Student: The starting design is an 83-residue minibinder: RRELEERQRRYFRERGSFDEGDPDYQRYLELADDYVHARFIRRLLEYQIRRSAELRRRYREQFEFFRRREERFLEEFLDFLEQ

Its target is a bacterial DUF5069 domain-containing protein: MNLDQVKRLAKDLRTDFPRSPAEPLADYAIAARALDKCRAEIAGWQGEYHYDCPLSRLFLDFAGISAEAFKAFVATGASDDEVADWIQEVAVKRDRIDIVRWSNGWREKRLSELDDRLVLHMEDYVQENLPPQSWQRIYRWFDIYDIEEKRIPV

Predicted structure:
């Protein structure tokens, strides 16, 4: 572990936001966000965010990387570029276009395309955490995160 | 609701494959999107109007708007799935 280097790279998620789930790392959507949460967890700065969560697992499971293996590599103090190179080395081998299609599929995922259980969960989350004036703006799953974290003005 | 789920399962079972360019599948996605969006907003407003009389007065018109919108889109979606 290189805790000092992890802390230099980490965001303090007690007062800041992780990157958008739409933002890629090595062309994988969600991965940049998972990295921010992972670094913050190692640093003890995760606040209310959880690295090993269903959203992070969408990326990790698709890439064929365990949550433990990803965290172990991040703990070395690897930079974004080094993590991206490592993902390309250890992930299930795919043509770049297939990774990009997977990523765009999640970026564009509408509530109507999600499992009903996830939609019900997101309904509970939205009524608790987002202001009523933002609700009609929400069509895509990732809109919820981007509105809450102030990347989309409402 | 249960009827919708059964008709959706039948729709996918009876059709062989779907792609983004298939006009019938694009119509499915539009109808599903309209319905789920209206249902989503109606349910969020319902949580508010159940909390107090004040919130019920504040949101009643919006709730009724999205409730009727949800009903219309559900009917259209069910009709499509019966084709």
């Amino acid at each position: 572990m290189n805790l000092d280097q992890v802390k230099r790279l980490a965001k303090d998620l007690r007062t800041d936001f992780p990157r958008s789930p739409a933002e890629p790392l090595a062309d994988y959507a969600i991965a940049a966000r998972a990295l921010d949460k992972c670094r913050a967890e190692i640093a003890g700065w995760q606040g209310e965010y959880h690295y090993d969560c269903p959203l992070s697992r969408l990326f990790l499971d698709f890439a064929g990387i365990s949550a433990e293996a990803f965290k172990a590599f991040v703990a070395t103090g690897a930079s974004d570029d080094e993590v991206a190179d490592w993902i390309q080395e250890v992930a299930v081998k795919r043509d770049r276009i297939d990774i990009v299609r997977w990523s765009n599929g999640w970026r564009e995922k509408r509530l109507s395309e999600l499992d009903d259980r996830l939609v019900l969960h997101m309904e509970d989350y939205v009524q608790e955490n987002l202001p009523p004036q933002s609700w009609q703006r929400i069509y895509r799953w990732f809109d919820i995160y981007d509105i809450e974290e102030k990347r989309i003005p409402v | 609701r249960r009827e919708l789920e059964e008709r959706q399962r039948r729709y996918f079972r009876e059709r062989g494959s779907f792609d983004e360019g298939d006009p019938d599948y694009q119509r499915y996605l539009e109808l599903a999107d309209d319905y789920v969006h209206a249902r989503f907003i109606r349910r969020l407003l319902e949580y508010q109007i159940r909390r107090s009389a004040e919130l019920r007065r504040r949101y009643r018109e919006q709730f009724e708007f999205f409730r009727r919108r949800e009903e219309r889109f559900l009917e259209e979606f069910l009709d499509f799935l019966e084709q």

How do they fit together?

Tutor: The structures and binding effects here all come from computation, with nothing measured. The binder's second helix makes most of the contact, laying Val36, Phe40, Ile41, Leu44 and Leu45 across a target surface that includes Leu111, Val126, Trp135 and Ile138. Salt bridges flank this patch. Every residue we discuss numbered above 100 is the target's, and the rest are the binder's.

Student: With the start as our incumbent, what happens on changing aspartate 33 to tyrosine?

Tutor: Asp33 rests against Arg110 and forms a salt bridge with it. Predicted affinity falls, and the new design cannot be placed reliably. Losing the charge pairing is a plausible cause.

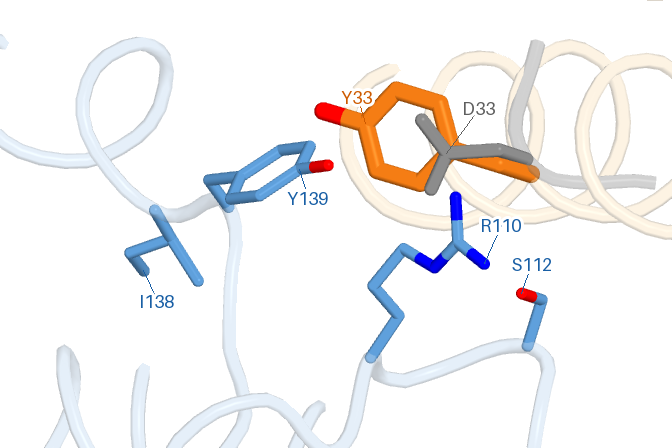
Aspartate 33 (gray) to tyrosine (orange), with target Arg110, Ser112, Ile138 and Tyr139 in blue. In every panel, a dashed line is a polar contact in that particular model; the discussion ignores those that don't recur across predictions.

Student: What about alanine 32 to glutamine, histidine 37 to isoleucine and leucine 44 to phenylalanine together?

Tutor: Ala32 grazes Ser112. His37 hydrogen-bonds to the Gln136 backbone and leans on Tyr139, while Leu44 nestles among Glu123, Val126, Gln127 and Trp135. The predicted effect is negative, with no dependable structure. A lost hydrogen bond or crowding by phenylalanine could contribute, but the changes cannot be separated.

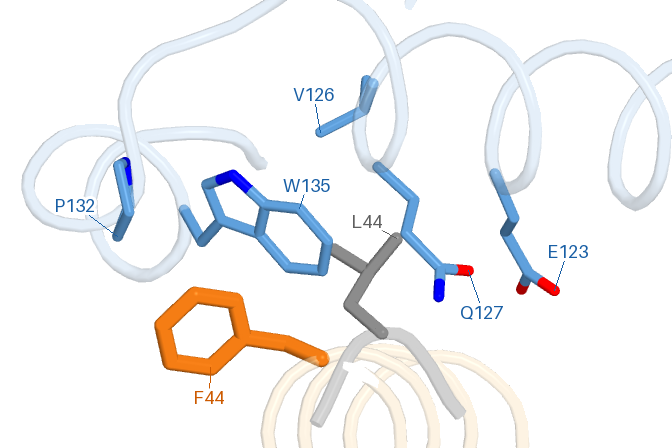
Leucine 44 to phenylalanine, among target Glu123, Val126, Gln127 and Trp135.

Student: And leucine 45 to valine?

Tutor: Leu45 lies against Trp135. Predicted affinity falls. The new arrangement is uncertain, but valine is shorter and less suited to helices, so it may fit the ring poorly.

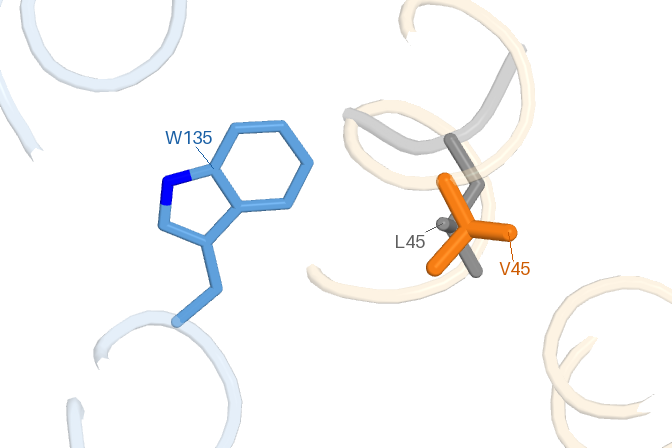
Leucine 45 to valine, beside target Trp135.

Student: What does leucine 29 to arginine do?

Tutor: Leu29, earlier in the second helix, only brushes Glu113. Predicted affinity rises sharply, making this the incumbent. Arg29 forms a salt bridge with Glu113, which probably outweighs sitting near the positive Arg110. Elsewhere, Asp33 gains a hydrogen bond to Ser112, and His37 loses its bond to Gln136.

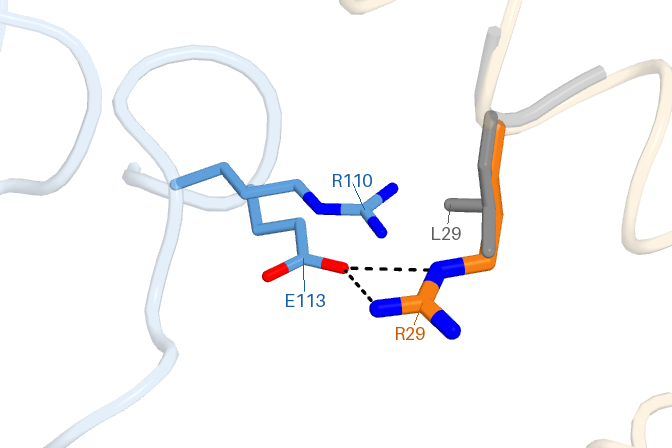
Leucine 29 to arginine, near target Arg110 and Glu113.

Student: How about glutamine 62 to arginine?

Tutor: Gln62, on the third helix, makes glancing contact with Gln136. The predicted effect is strongly negative. No trustworthy placement emerges, and so faint an original contact does not explain the loss.

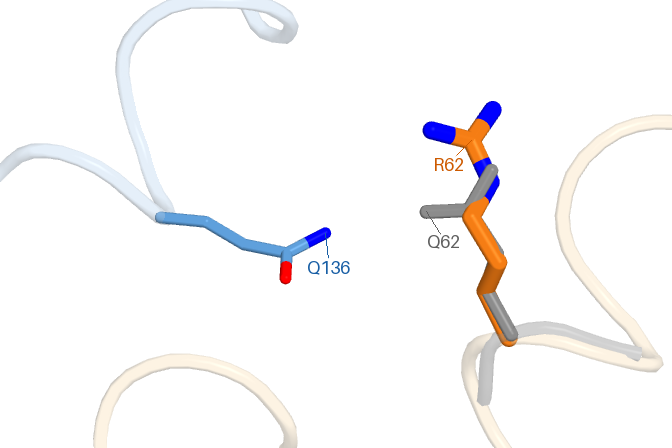
Glutamine 62 to arginine, near target Gln136.

Student: And phenylalanine 40 to arginine?

Tutor: Phe40 sits mid-interface, against Leu111, Glu123, Val126 and Ile138. Predicted affinity falls steeply, leaving the binding mode unresolved. This largely nonpolar pocket probably accommodates a charge much less readily than an aromatic ring.

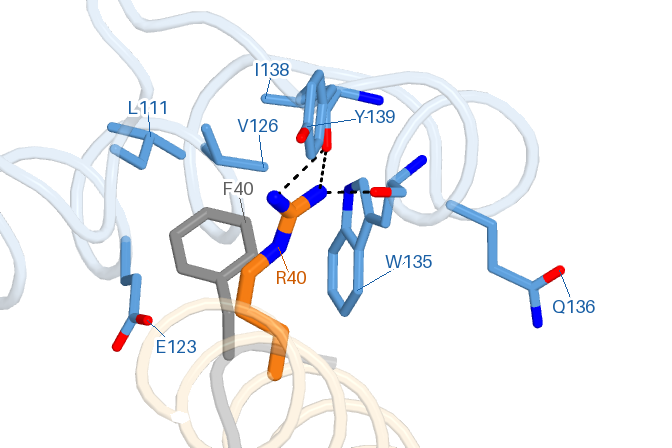
Phenylalanine 40 to arginine, with target Leu111, Glu123, Val126 and Ile138.

Student: What follows from arginine 39 to methionine?

Tutor: Arg39 forms a salt bridge with Asp116. The predicted effect is positive, so Met39 joins Arg29 in the incumbent. Methionine makes no lasting target contact, but Phe40 now also reaches Val119 and Met122, and His37 bonds to the Ile138 backbone. Asp33 loses its bond to Ser112. Giving up the bridge may let the helix settle more snugly.

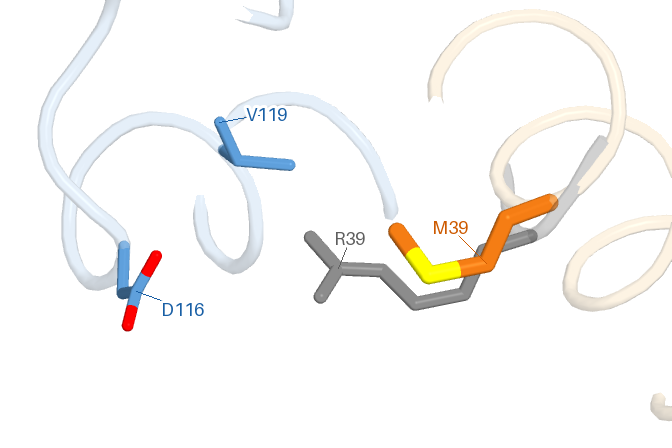
Arginine 39 to methionine, near target Asp116 and Val119.

Student: Suppose a design combines arginine 29 to tyrosine, phenylalanine 40 to lysine and tyrosine 47 to asparagine?

Tutor: Arg29 pairs with Glu113, Phe40 fills its pocket, and Tyr47 rests on Gln127. There is a large fall in predicted affinity, and the geometry is unreliable. Removing a salt bridge and burying a charge are both suspects, though neither is isolated here.

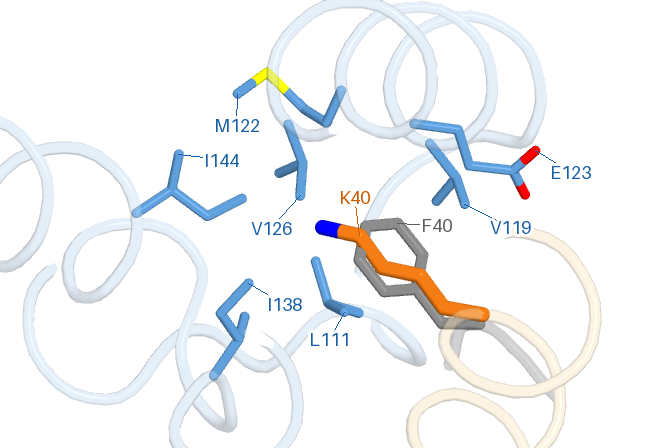
Phenylalanine 40 to lysine, overlaid on the earlier design's pose, with target Leu111, Val119, Met122, Val126 and Ile138.

Student: What about histidine 37 to valine?

Tutor: In this incumbent, His37 bonds to the backbones of Gln136 and Ile138 and touches Tyr139. Predicted affinity falls a long way. Valine still touches Tyr139, but its side chain cannot hydrogen-bond. Ile41 also loses Trp135, although Asp33 regains its bond to Ser112. Nonpolar contact alone seems insufficient at position 37.

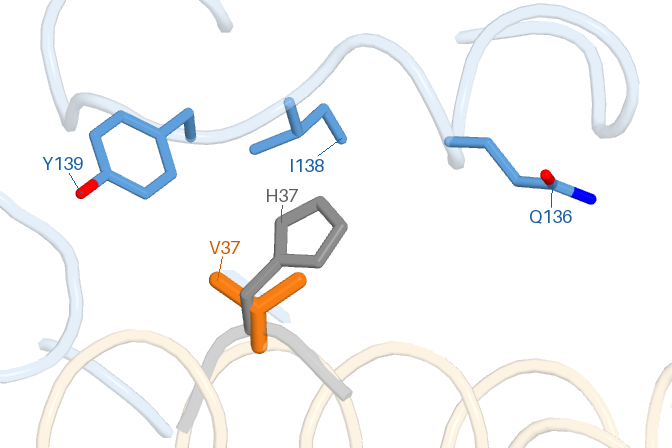
Histidine 37 to valine, beside target Gln136, Ile138 and Tyr139.

Student: And aspartate 34 to leucine, isoleucine 41 to asparagine and glutamine 62 to arginine?

Tutor: Ile41 lies against Trp135 and Gln136, while Asp34 and Gln62 have no persistent target contact here. Predicted affinity rises, and all three changes enter the incumbent. Asn41 hydrogen-bonds to the Gln136 backbone and Arg62 to that of Pro132. Leu34 makes no stable contact, and His37 loses its bond to Ile138. Satisfying exposed backbone groups may help, but no single change earns the credit. Arg62 alone is strongly unfavorable in an earlier design, so context appears to matter.

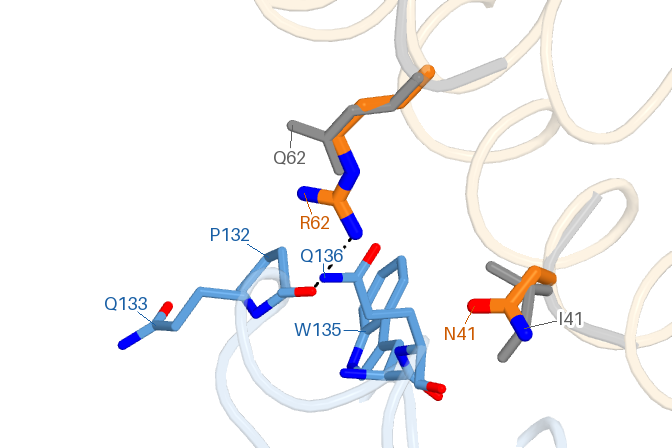
Isoleucine 41 to asparagine and glutamine 62 to arginine, with target Pro132, Gln133, Trp135 and Gln136.

Student: How does leucine 45 to methionine fare?

Tutor: Leu45 still sits on Trp135. The predicted effect is heavily negative, without a credible bound structure. Since both valine and the longer, flexible methionine lose ground, leucine's particular shape probably matters.

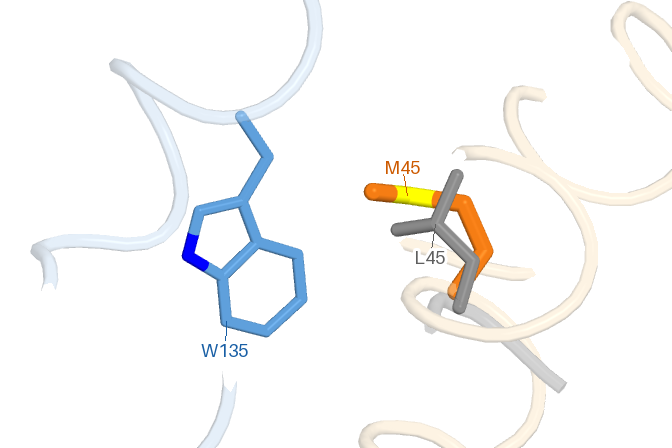
Leucine 45 to methionine, beside target Trp135.

Student: What of glutamate 30 to tyrosine, histidine 37 to methionine and arginine 62 to lysine?

Tutor: Glu30 skims Arg110. His37 touches Gln136 and Tyr139 and bonds to the former's backbone, while Arg62 bonds to Pro132. Predicted affinity falls sharply. Tyr30 finds no steady partner, Met37 keeps only Tyr139, and Lys62 just grazes Gln136. Asn41 loses its backbone bond and Phe40 loses Val119 and Met122, though Asp33 now touches and hydrogen-bonds to Tyr139. The missing backbone bonds may collectively account for the fall.

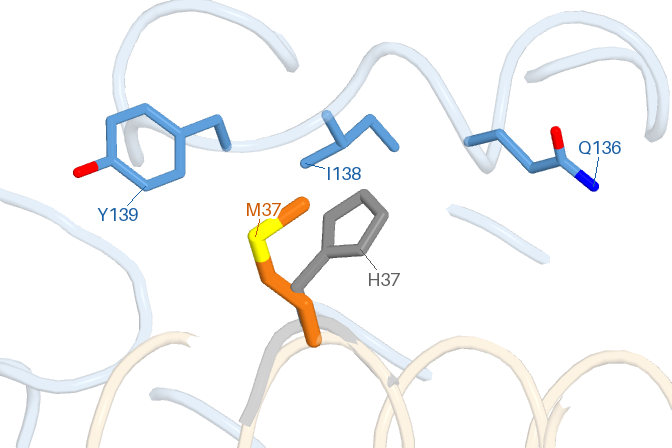
Histidine 37 to methionine, with target Gln136, Ile138 and Tyr139.

Student: And leucine 44 to methionine?

Tutor: Leu44 contacts Glu123, Val126, Gln127 and Trp135, and its backbone hydrogen-bonds to Gln127. Predicted affinity is essentially unchanged, so the incumbent stays. Methionine meets the same residues without that bond, suggesting that a flexible chain of similar size can fill this space.

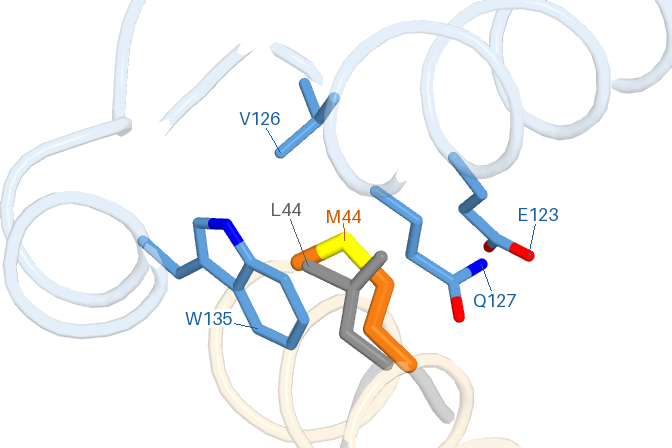
Leucine 44 to methionine, among target Glu123, Val126, Gln127 and Trp135.

Student: What happens with histidine 37 to arginine?

Tutor: His37 holds the Gln136 backbone and leans on Tyr139. The predicted effect is large and negative, and the new contacts are uncertain. Arginine can donate hydrogen bonds too, so histidine's compact ring and usual lack of charge may be what suits this loop.

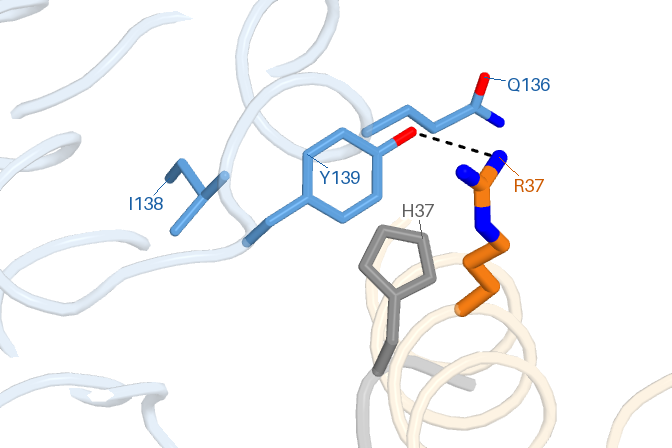
Histidine 37 to arginine, near target Gln136, Ile138 and Tyr139.

Student: And arginine 62 to glutamate?

Tutor: Arg62 bonds to the Pro132 backbone. Predicted affinity holds about level, and the incumbent keeps arginine. Glu62 has no sustained target contact, which suggests that this peripheral bond contributes little.

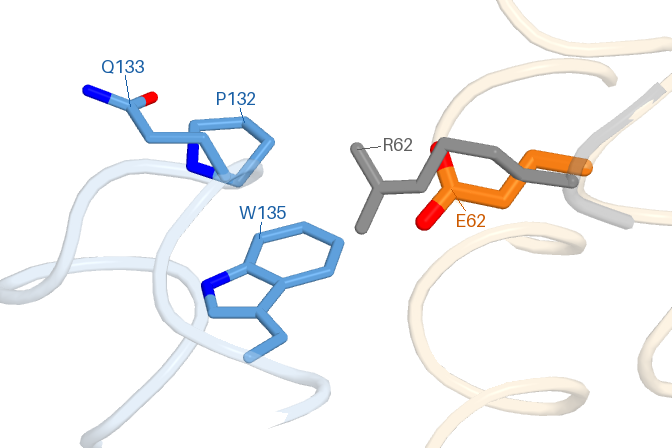
Arginine 62 to glutamate, near target Pro132, Gln133 and Trp135.

Student: What about phenylalanine 40 to arginine, tyrosine 47 to leucine and glutamine 48 to leucine?

Tutor: Phe40 occupies the central pocket and Tyr47 touches Gln127, while Gln48 hydrogen-bonds to Gln127 and rests on Trp135. Predicted affinity falls greatly, with no clear docking position. Arg40 is very costly on its own in an earlier design and could suffice, so the leucines' effects remain unknown.

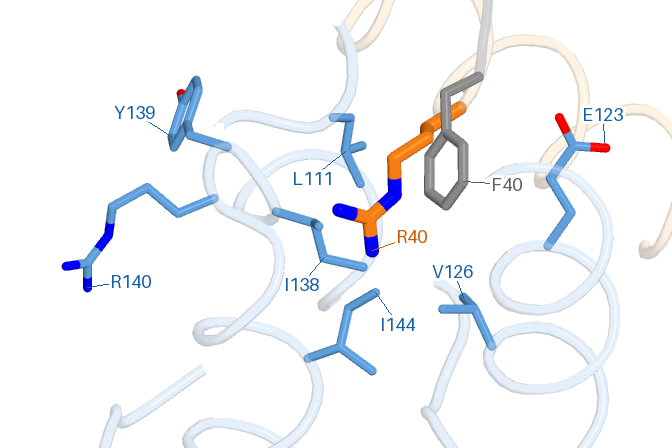
Phenylalanine 40 to arginine, overlaid on the earlier design's pose, with target Leu111, Glu123, Val126 and Ile138.

Student: And arginine 29 to leucine, histidine 37 to arginine and leucine 44 to valine?

Tutor: Arg29 pairs with Glu113, His37 bonds to Gln136, and Leu44 sits by Val126 and Trp135. The predicted effect is severely negative, and the complex is poorly defined. The design undoes a favorable change and repeats an unfavorable one, which may explain the loss whatever valine contributes.

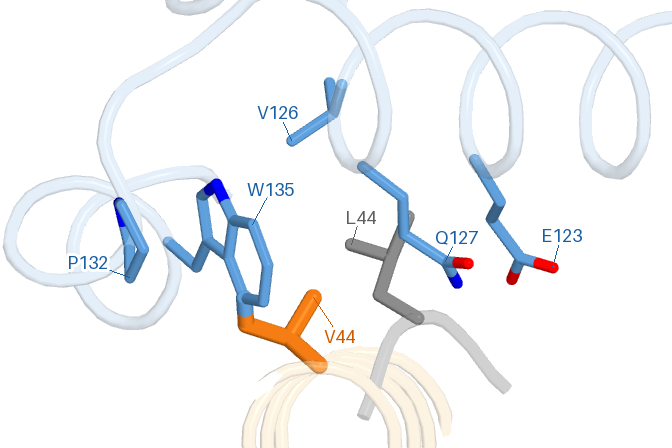
Leucine 44 to valine, among target Glu123, Val126, Gln127 and Trp135.

Student: Which design comes out best overall?

Tutor: The incumbent carrying Arg29, Leu34, Met39, Asn41 and Arg62. Its predicted affinity is far above the start's, and its interface is modelled with confidence.

Its sequence is: RRELEERQRRYFRERGSFDEGDPDYQRYRELADLYVHAMFNRRLLEYQIRRSAELRRRYRERFEFFRRREERFLEEFLDFLEQ

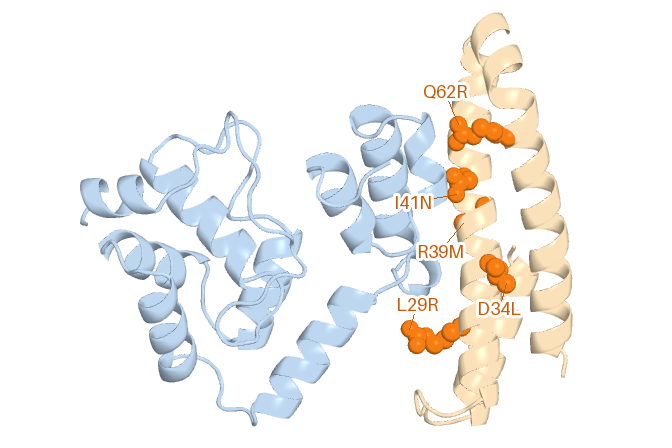
The whole final complex, with the target pale blue, the binder pale orange and side chains that differ from the start as orange spheres.

Student: So what does this target want from a binder?

Tutor: The predictions favor a helix with a closely fitted nonpolar center: aromatic Phe40 in the pocket around Leu111, Val126 and Ile138, leucine or methionine at 44, and leucine at 45 against Trp135. Beside it, they favor His37 bonding to the target's backbone at Gln136. Asn41 bonds there too, though its benefit appears only in combination.

Toward the edges, they favor positive Arg29 by Glu113 and aspartate over tyrosine at 33, by Arg110. Not every polar contact pays: methionine is preferred to a salt-bridging arginine at 39, and the best design tolerates either charge at 62. They argue against a positive charge at 40, reshaping Leu45, and replacing His37 with an aliphatic side chain or arginine.